# Editing a nanobody against a Coprobacter KTSC domain-containing protein

The target was a KTSC domain-containing protein from Coprobacter.

Target sequence: MKNIKTYETRHGNLSTVVQVGNRNVRIRFISKDNVHGYYATTDVDLQRAIESDSGYGRKFYLLEETCSCDEKEIELKPIPYIKTWQNAKELLRKKPYSVPEYELSSPERIEKSAKKNGIVFPLLKSNL

Starting nanobody sequence: EVQLVESGGGLVKPGGSLRLSCAASGRTSSIITMAWFRQAPGKEREFVSAILTRHITEYADSVKGRFTISRDNAKNSLYLQMNSLRAEDTAVYYCAAAVEFGPMDVESTYDYWGQGTLVTVSS

Structure prediction before any mutation:
Amino acid sequence: MKNIKTYETRHGNLSTVVQVGNRNVRIRFISKDNVHGYYATTDVDLQRAIESDSGYGRKFYLLEETCSCDEKEIELKPIPYIKTWQNAKELLRKKPYSVPEYELSSPERIEKSAKKNGIVFPLLKSNL
Amino acid sequence: EVQLVESGGGLVKPGGSLRLSCAASGRTSSIITMAWFRQAPGKEREFVSAILTRHITEYADSVKGRFTISRDNAKNSLYLQMNSLRAEDTAVYYCAAAVEFGPMDVESTYDYWGQGTLVTVSS
């Protein structure tokens, strides 16, 4: 999941350095009118570095954020009466879910299959 | 590794309209900028239009006011609405995508290219 963040400056083709961890990263705004310059990135660490820079809010600012992720509002229905992995498999195997057996072969696959079908088992927990 | 496939090209009379589409697949979440370029027979490929966001677009002077670029991130698709077509718009149109930010009207900005779709404007 990645968001595109587009930053704007009113200083044209501004070139500035931001610190990402222990490294300095140069970002170059590009302008067609020598006033409004743009820079865009999907790199989360760079986005954080830009937004934490002393020039943020003064020389440049976030103009727009475009999301291509599907993280938007998938509301999962909890099924709390399922307390064992075997019962979870039996639930998912039946209609309306009809999950094939190979997608039920591990706790991780069971959780993925449940999520694909809009449900979650809050009383089951993978040992991570 | 992004794959781009254009469609919508064809034969149209002067003054007519066409809508080009470009479907992106693969690692499409890394795409920052998308663009259209075109190449007429015997000429170098030239910039047509590019889009970063719905509000940040660029057009070659020769197509401003006649062509409209748009992008549907949910469908990973790029579009070019071409109106008031002229004979000089005859070309193969290429879809292009960039995964790093750069000048939108420069070919070297774009990392991935489609194979093109032919647009012929003729009486």

Nothing was measured in the laboratory: all structures and effects on binding were predictions.

## 1. F101I+P103A

With F101I+P103A, both in the binder's CDR3 loop, computed binding went down. Phe101 had lain against target Ile30, Tyr38, Tyr39 and Ala40, whereas Ile101 reached only Tyr39. Pro103 had rested on target Ile30, which Ala103 merely grazed. The smaller side chains probably buried less nonpolar surface, though the cost could not be divided between them. The starting design remained the current lead.

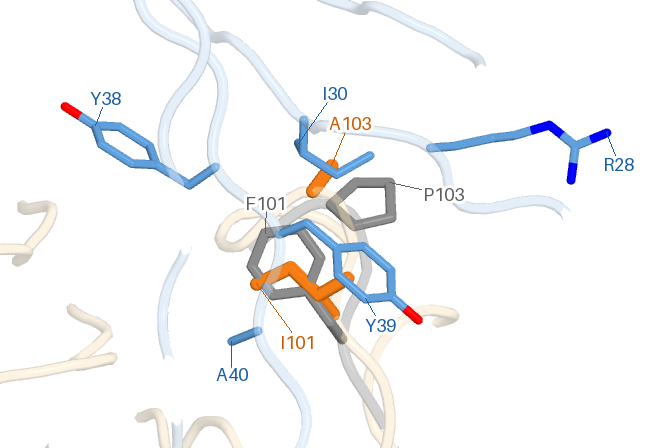
F101I+P103A near target Ile30, Tyr38, Tyr39 and Ala40, with old side chains gray, new ones orange and target residues blue. Here and below, any dashes link polar atoms that lie close in one sampled model; the text counts only contacts that most of the models share.

## 2. L52W+G102D

The modelled interface deteriorated sharply with L52W+G102D. Binder Leu52, in CDR2, had sat against target Ala40, and Gly102, in CDR3, had brushed target Ile30. The mutant could not be placed reliably and was dropped. A bulky tryptophan may have crowded the interface, or aspartate may have brought a charge too near a nonpolar side chain.

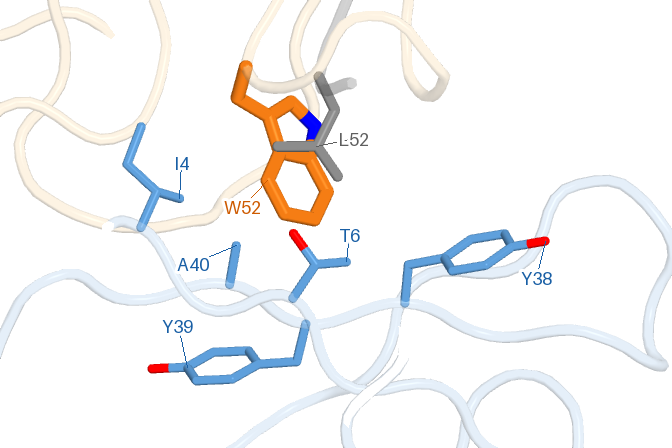
L52W near target Ile4, Thr6, Tyr38, Tyr39 and Ala40.

## 3. D105Y

D105Y, in CDR3, lowered computed binding and was not kept. Binder Asp105 had formed a salt bridge with target Lys32, while Tyr105 found no lasting partner. A neutral ring apparently could not stand in for a negative charge beside this lysine.

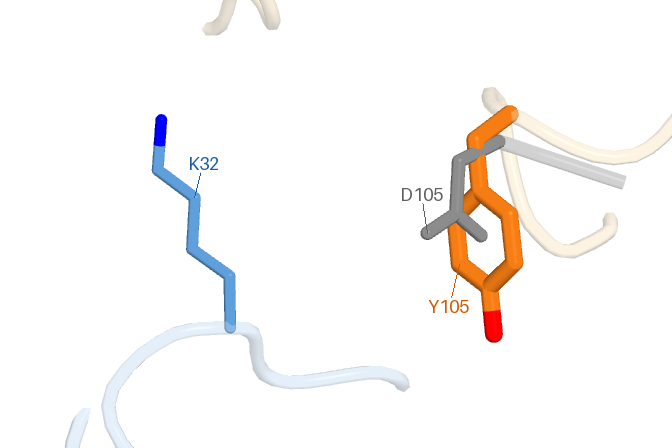
D105Y with target Lys32.

## 4. S29E

The CDR1 edit S29E left computed binding about the same. Binder Ser29 had only skimmed target Lys2, Thr42 and Ser68. Glu29 leaned on Lys2 and made a backbone hydrogen bond with Ser68, but also approached the like charge of target Asp70. Gain and repulsion may have cancelled, and the current lead stood.

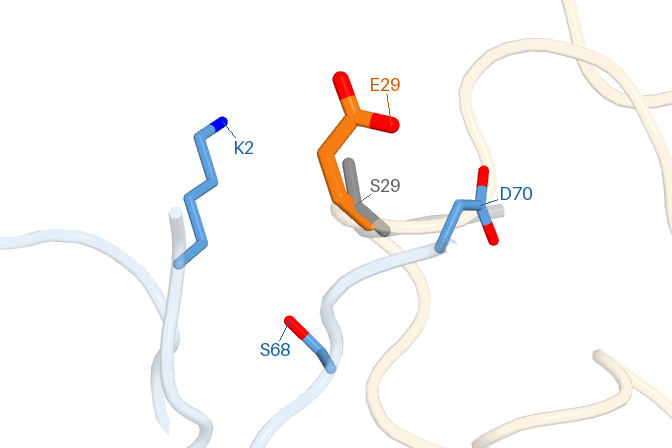
S29E near target Lys2, Ser68 and Asp70.

## 5. T53N

With T53N, in CDR2, the modelled interface improved. Binder Thr53 had touched and hydrogen-bonded to target Glu64. Asn53 still lay against Glu64, but also reached target Ile4 and hydrogen-bonded to target Thr6 and Thr66. Asparagine's amide extends farther than threonine's hydroxyl and can both donate and accept hydrogen bonds, which probably let it span these threonines.

Nearby, binder Arg54 gained a salt bridge with target Glu73, and binder His55 settled against Glu64 with a backbone hydrogen bond. This mutant became the current lead.

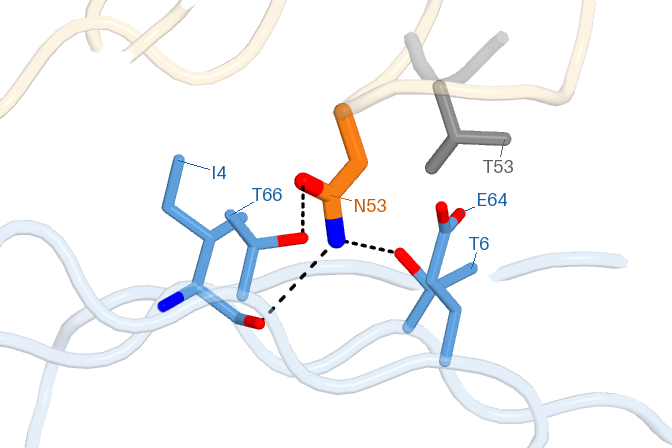
T53N among target Ile4, Thr6, Glu64 and Thr66.

## 6. S29H

S29H made no appreciable difference to computed binding and was set aside. Like the serine before it, binder His29 made only glancing contact with target Lys2 and Ser68, so the larger side chain seemed to add little.

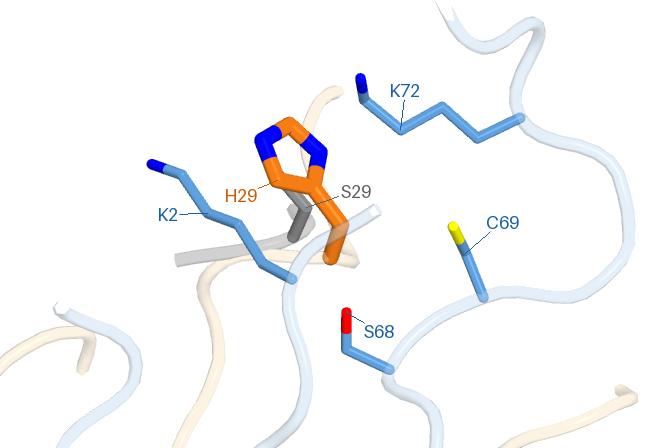
S29H near target Lys2, Ser68, Cys69 and Lys72.

## 7. L52V

Computed binding fell with L52V. In the current lead, binder Leu52 lightly touched target Thr6, Tyr38, Ala40 and Glu64. Val52 grazed only Thr6 and Ala40, and binder His55 lost its backbone hydrogen bond to Glu64. Valine is shorter and branches closer to the backbone, so leucine's particular shape may have helped seat CDR2. Leucine was retained.

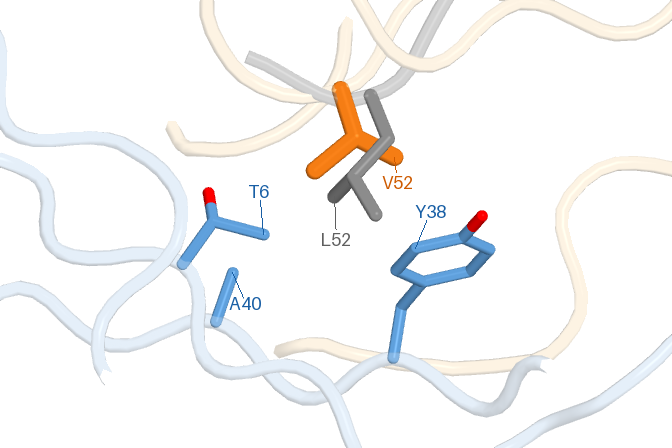
L52V beside target Thr6, Tyr38 and Ala40.

## 8. T28H+S29H

The CDR1 pair T28H+S29H raised computed binding, and both edits joined T53N in the current lead. Binder position 28 had no persistent contact with the target as either threonine or histidine. At position 29, faint contacts with target Lys2 and Ser68 gave way to faint ones with target Ile4, Ser68 and Glu73.

Since S29H alone had been neutral in the same background, His28 appeared to matter, by itself or together with His29. The contacts did not explain why.

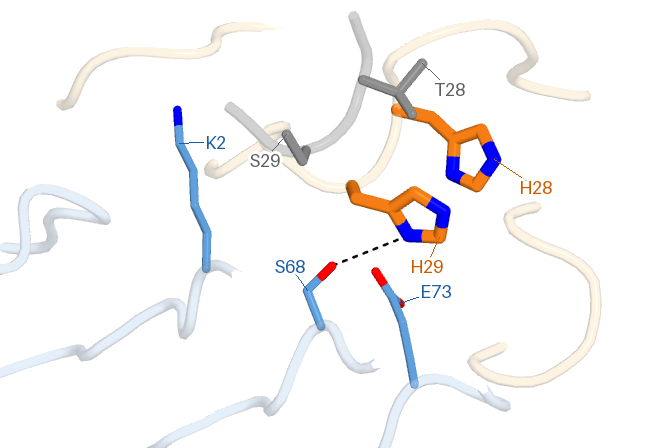
T28H+S29H near target Lys2, Ser68 and Glu73.

## 9. L52G

L52G sent computed binding steeply down and was discarded. Binder Leu52 had by now come to rest against target Thr6, but the glycine mutant had no dependable placement. Removing the side chain may have left a cavity and made CDR2 more flexible.

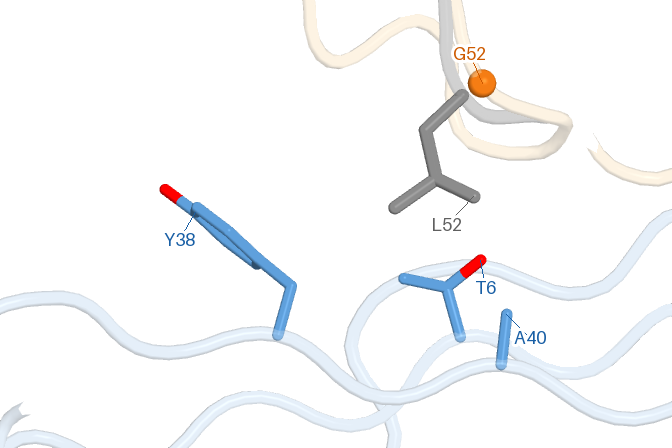
L52G laid onto the current lead's pose, near target Thr6, Tyr38 and Ala40.

## 10. I56L

After I56L, in CDR2, the modelled interface deteriorated greatly. Binder Ile56 had pressed against target Tyr38 and Leu63, and Leu56 kept only Tyr38. A salt bridge gained between binder Glu58 and target Lys32 did not compensate. Isoleucine and leucine contain the same atoms, so the position of the branch probably governed the fit to this nonpolar patch. Ile56 stayed.

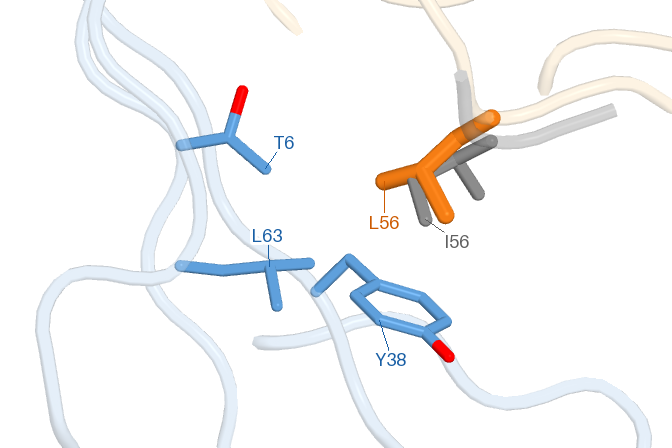
I56L beside target Thr6, Tyr38 and Leu63.

## 11. I32T

The CDR1 edit I32T caused a large drop in computed binding. Binder Ile32 had covered target Ala40, Thr41 and Thr42, while the smaller, more polar Thr32 met only Thr41. Elsewhere, binder Leu52 gained contact with Ala40, binder Asn53 hydrogen-bonded to the backbone of target Ile4, and binder Asn73 hydrogen-bonded to target Thr66. The lost nonpolar coverage apparently outweighed these additions, and the edit was dropped.

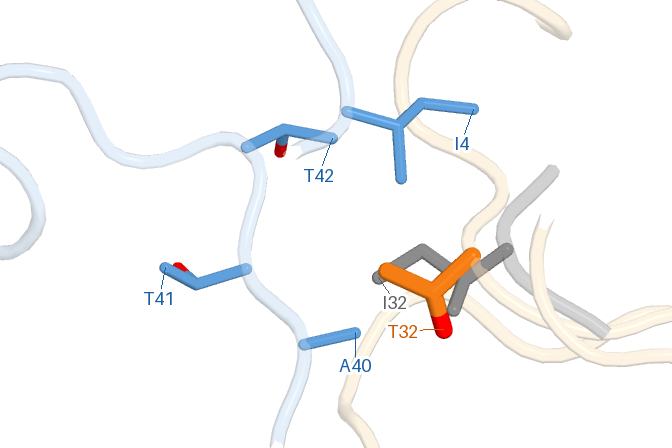
I32T near target Ile4, Ala40, Thr41 and Thr42.

## 12. H29T+N53T

Computed binding went down with H29T+N53T. Binder Thr29 lost the histidine's faint contacts. Thr53 touched and hydrogen-bonded to target Glu64 as it had originally, giving up target Ile4, Thr6 and Thr66.

The nanobody also shifted, bringing its Ser30 against target Thr42 and its Leu52 against target Ala40. Binder Arg54 lost its backbone hydrogen bond to Glu64 and its salt bridge with target Glu73, and binder His55 no longer rested on Glu64. Losing Asn53 was a plausible cause, given mutant 5, but H29T could have contributed. Neither edit was kept.

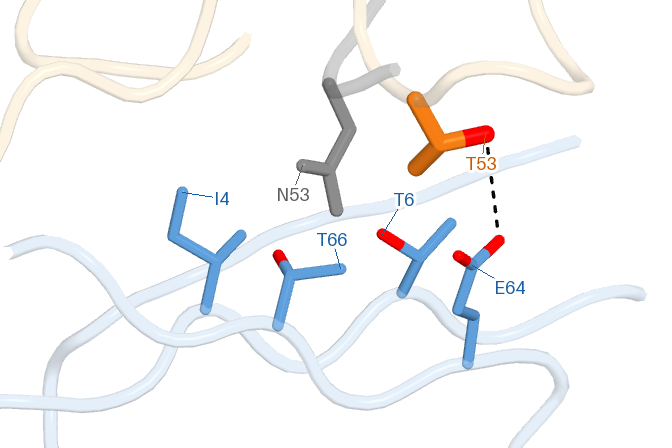
N53T among target Ile4, Thr6, Glu64 and Thr66.

## 13. N53G

The modelled interface deteriorated with N53G, leaving the current lead in place. Binder Gly53 only brushed target Glu64, without the asparagine's contact with target Ile4 or its hydrogen bonds to Thr6 and Thr66. Binder Ile56 gained contact with Thr6, but the salt bridge from binder Arg54 to target Glu73 disappeared. This single edit supported the idea that the amide anchored this part of CDR2.

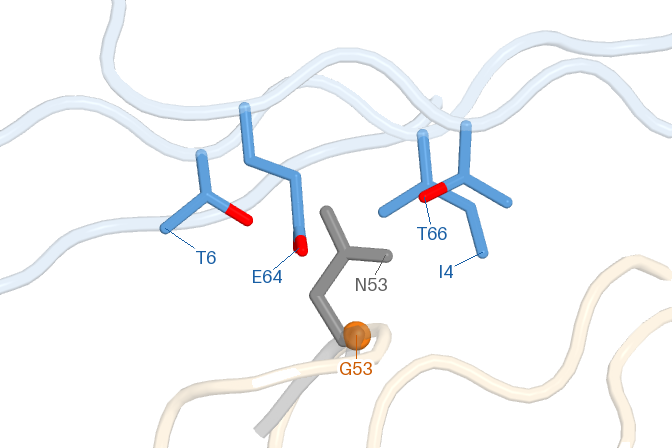
N53G with target Ile4, Thr6, Glu64 and Thr66.

## 14. E58R

E58R, a charge reversal in CDR2, cut computed binding severely and was rejected. Binder Glu58 had lain alongside target Lys32, while the mutant yielded no trustworthy arrangement of the complex. Repulsion between arginine and lysine was a likely reason, although the added bulk could also have interfered.

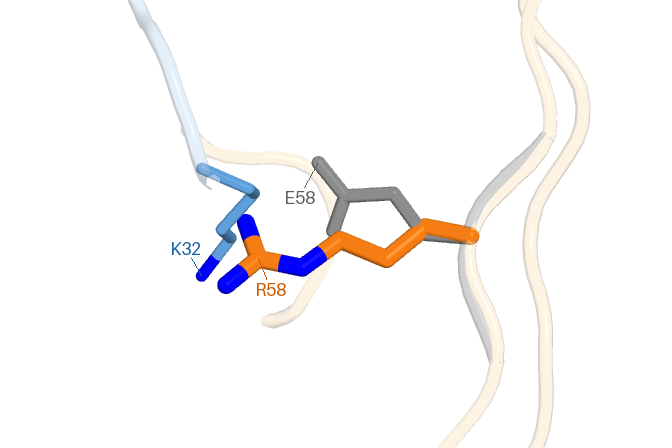
E58R laid onto the current lead's pose, with target Lys32.

## 15. F101Y

With F101Y, computed binding fell a long way. Binder Tyr101 kept the phenylalanine's contacts with target Ile30, Tyr38, Tyr39 and Ala40, and added a hydrogen bond to the Tyr38 backbone. Binder His29 gained contact with target Ser68, and binder Glu58 a salt bridge with target Lys32. At target Glu64, binder His55 traded close packing for a hydrogen bond, and binder Arg54 lost its backbone hydrogen bond.

These mixed changes did not explain so large a decline. One possibility was that taking the hydroxyl out of water cost more than its new bond returned. Phe101 was retained.

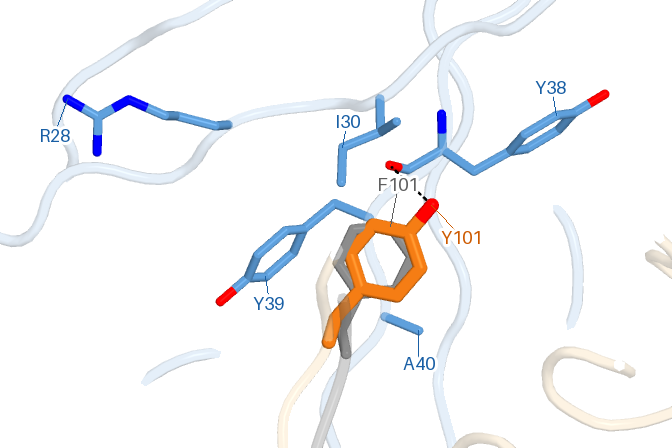
F101Y near target Ile30, Tyr38, Tyr39 and Ala40.

## 16. V99Y

V99Y, in CDR3, improved the modelled interface and entered the current lead. Neither valine nor tyrosine at this binder position held a stable contact with the target, but binder Ser30 gained a backbone hydrogen bond to target Glu73. The effect may have been indirect, with the larger ring influencing how the loops sat.

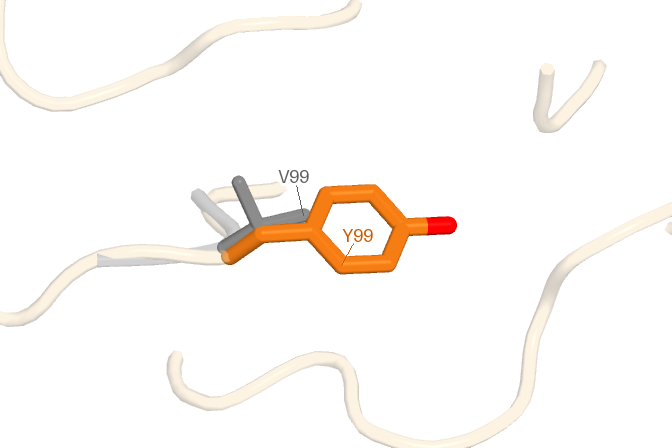
V99Y, with no target residue close enough to be drawn.

## 17. L52H

L52H brought a steep fall in computed binding and was not carried forward. Binder Leu52 had nestled against target Thr6 and Tyr38, whereas the mutant's position on the target was uncertain. A flat, polar ring probably matched this space poorly, in keeping with the losses seen whenever leucine was replaced here.

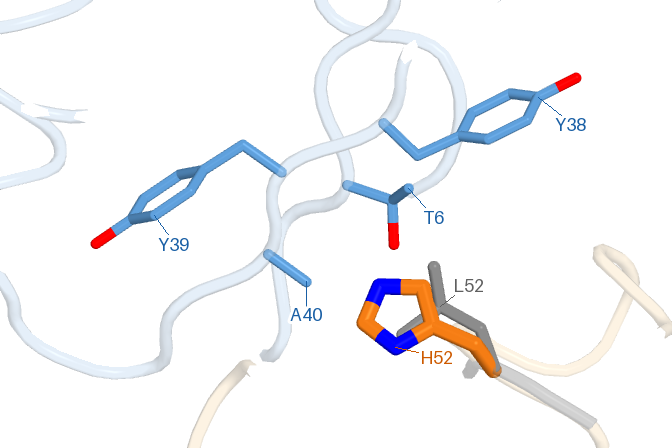
L52H laid onto the current lead's pose, near target Thr6, Tyr38, Tyr39 and Ala40.

## The final design and what the target favored

The best design was mutant 16, which carried T28H+S29H+T53N+V99Y. Its modelled interface was much improved over the start and was predicted with confidence.

Final nanobody sequence: EVQLVESGGGLVKPGGSLRLSCAASGRHHSIITMAWFRQAPGKEREFVSAILNRHITEYADSVKGRFTISRDNAKNSLYLQMNSLRAEDTAVYYCAAAYEFGPMDVESTYDYWGQGTLVTVSS

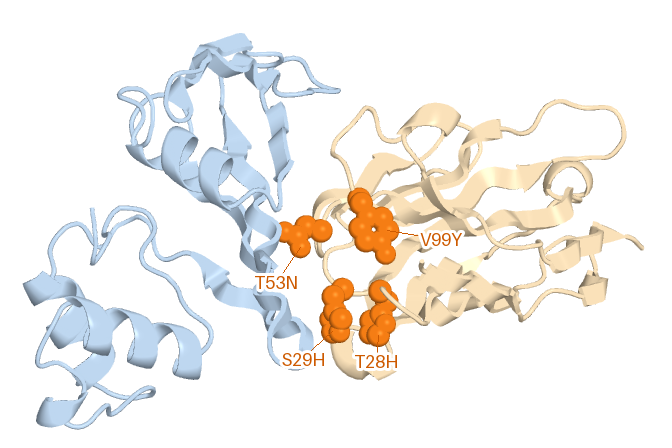
The whole final complex, with the target pale blue, the binder pale orange and the side chains changed by T28H+S29H+T53N+V99Y as orange spheres.

The predictions favored nonpolar side chains of specific shapes: binder Phe101 against target Ile30 and Tyr38 through Ala40, Ile32 over target Ala40 through Thr42, Leu52 beside target Thr6 and Tyr38, and Ile56 against target Tyr38 and Leu63. Binder Pro103 also met Ile30, though it was never edited alone.

Among polar contacts, they favored an amide at binder position 53 to link target Thr6 and Thr66, and acidic side chains at binder positions 58 and 105 facing target Lys32. Binder Arg54 and His55, neither of them edited, engaged the acidic patch of target Glu64, Glu73 and Glu75. The binder's His28 and His29 pair and its Tyr99 were also favored, despite little or no direct contact.

The edits to avoid, by these predictions, were those that shrank, reshaped or added polarity to the nonpolar contacts, removed the Asn53 amide, or took negative charge away from target Lys32. Even exchanges as conservative as I56L and F101Y were costly in the model, and an added hydrogen bond did not guarantee better computed binding.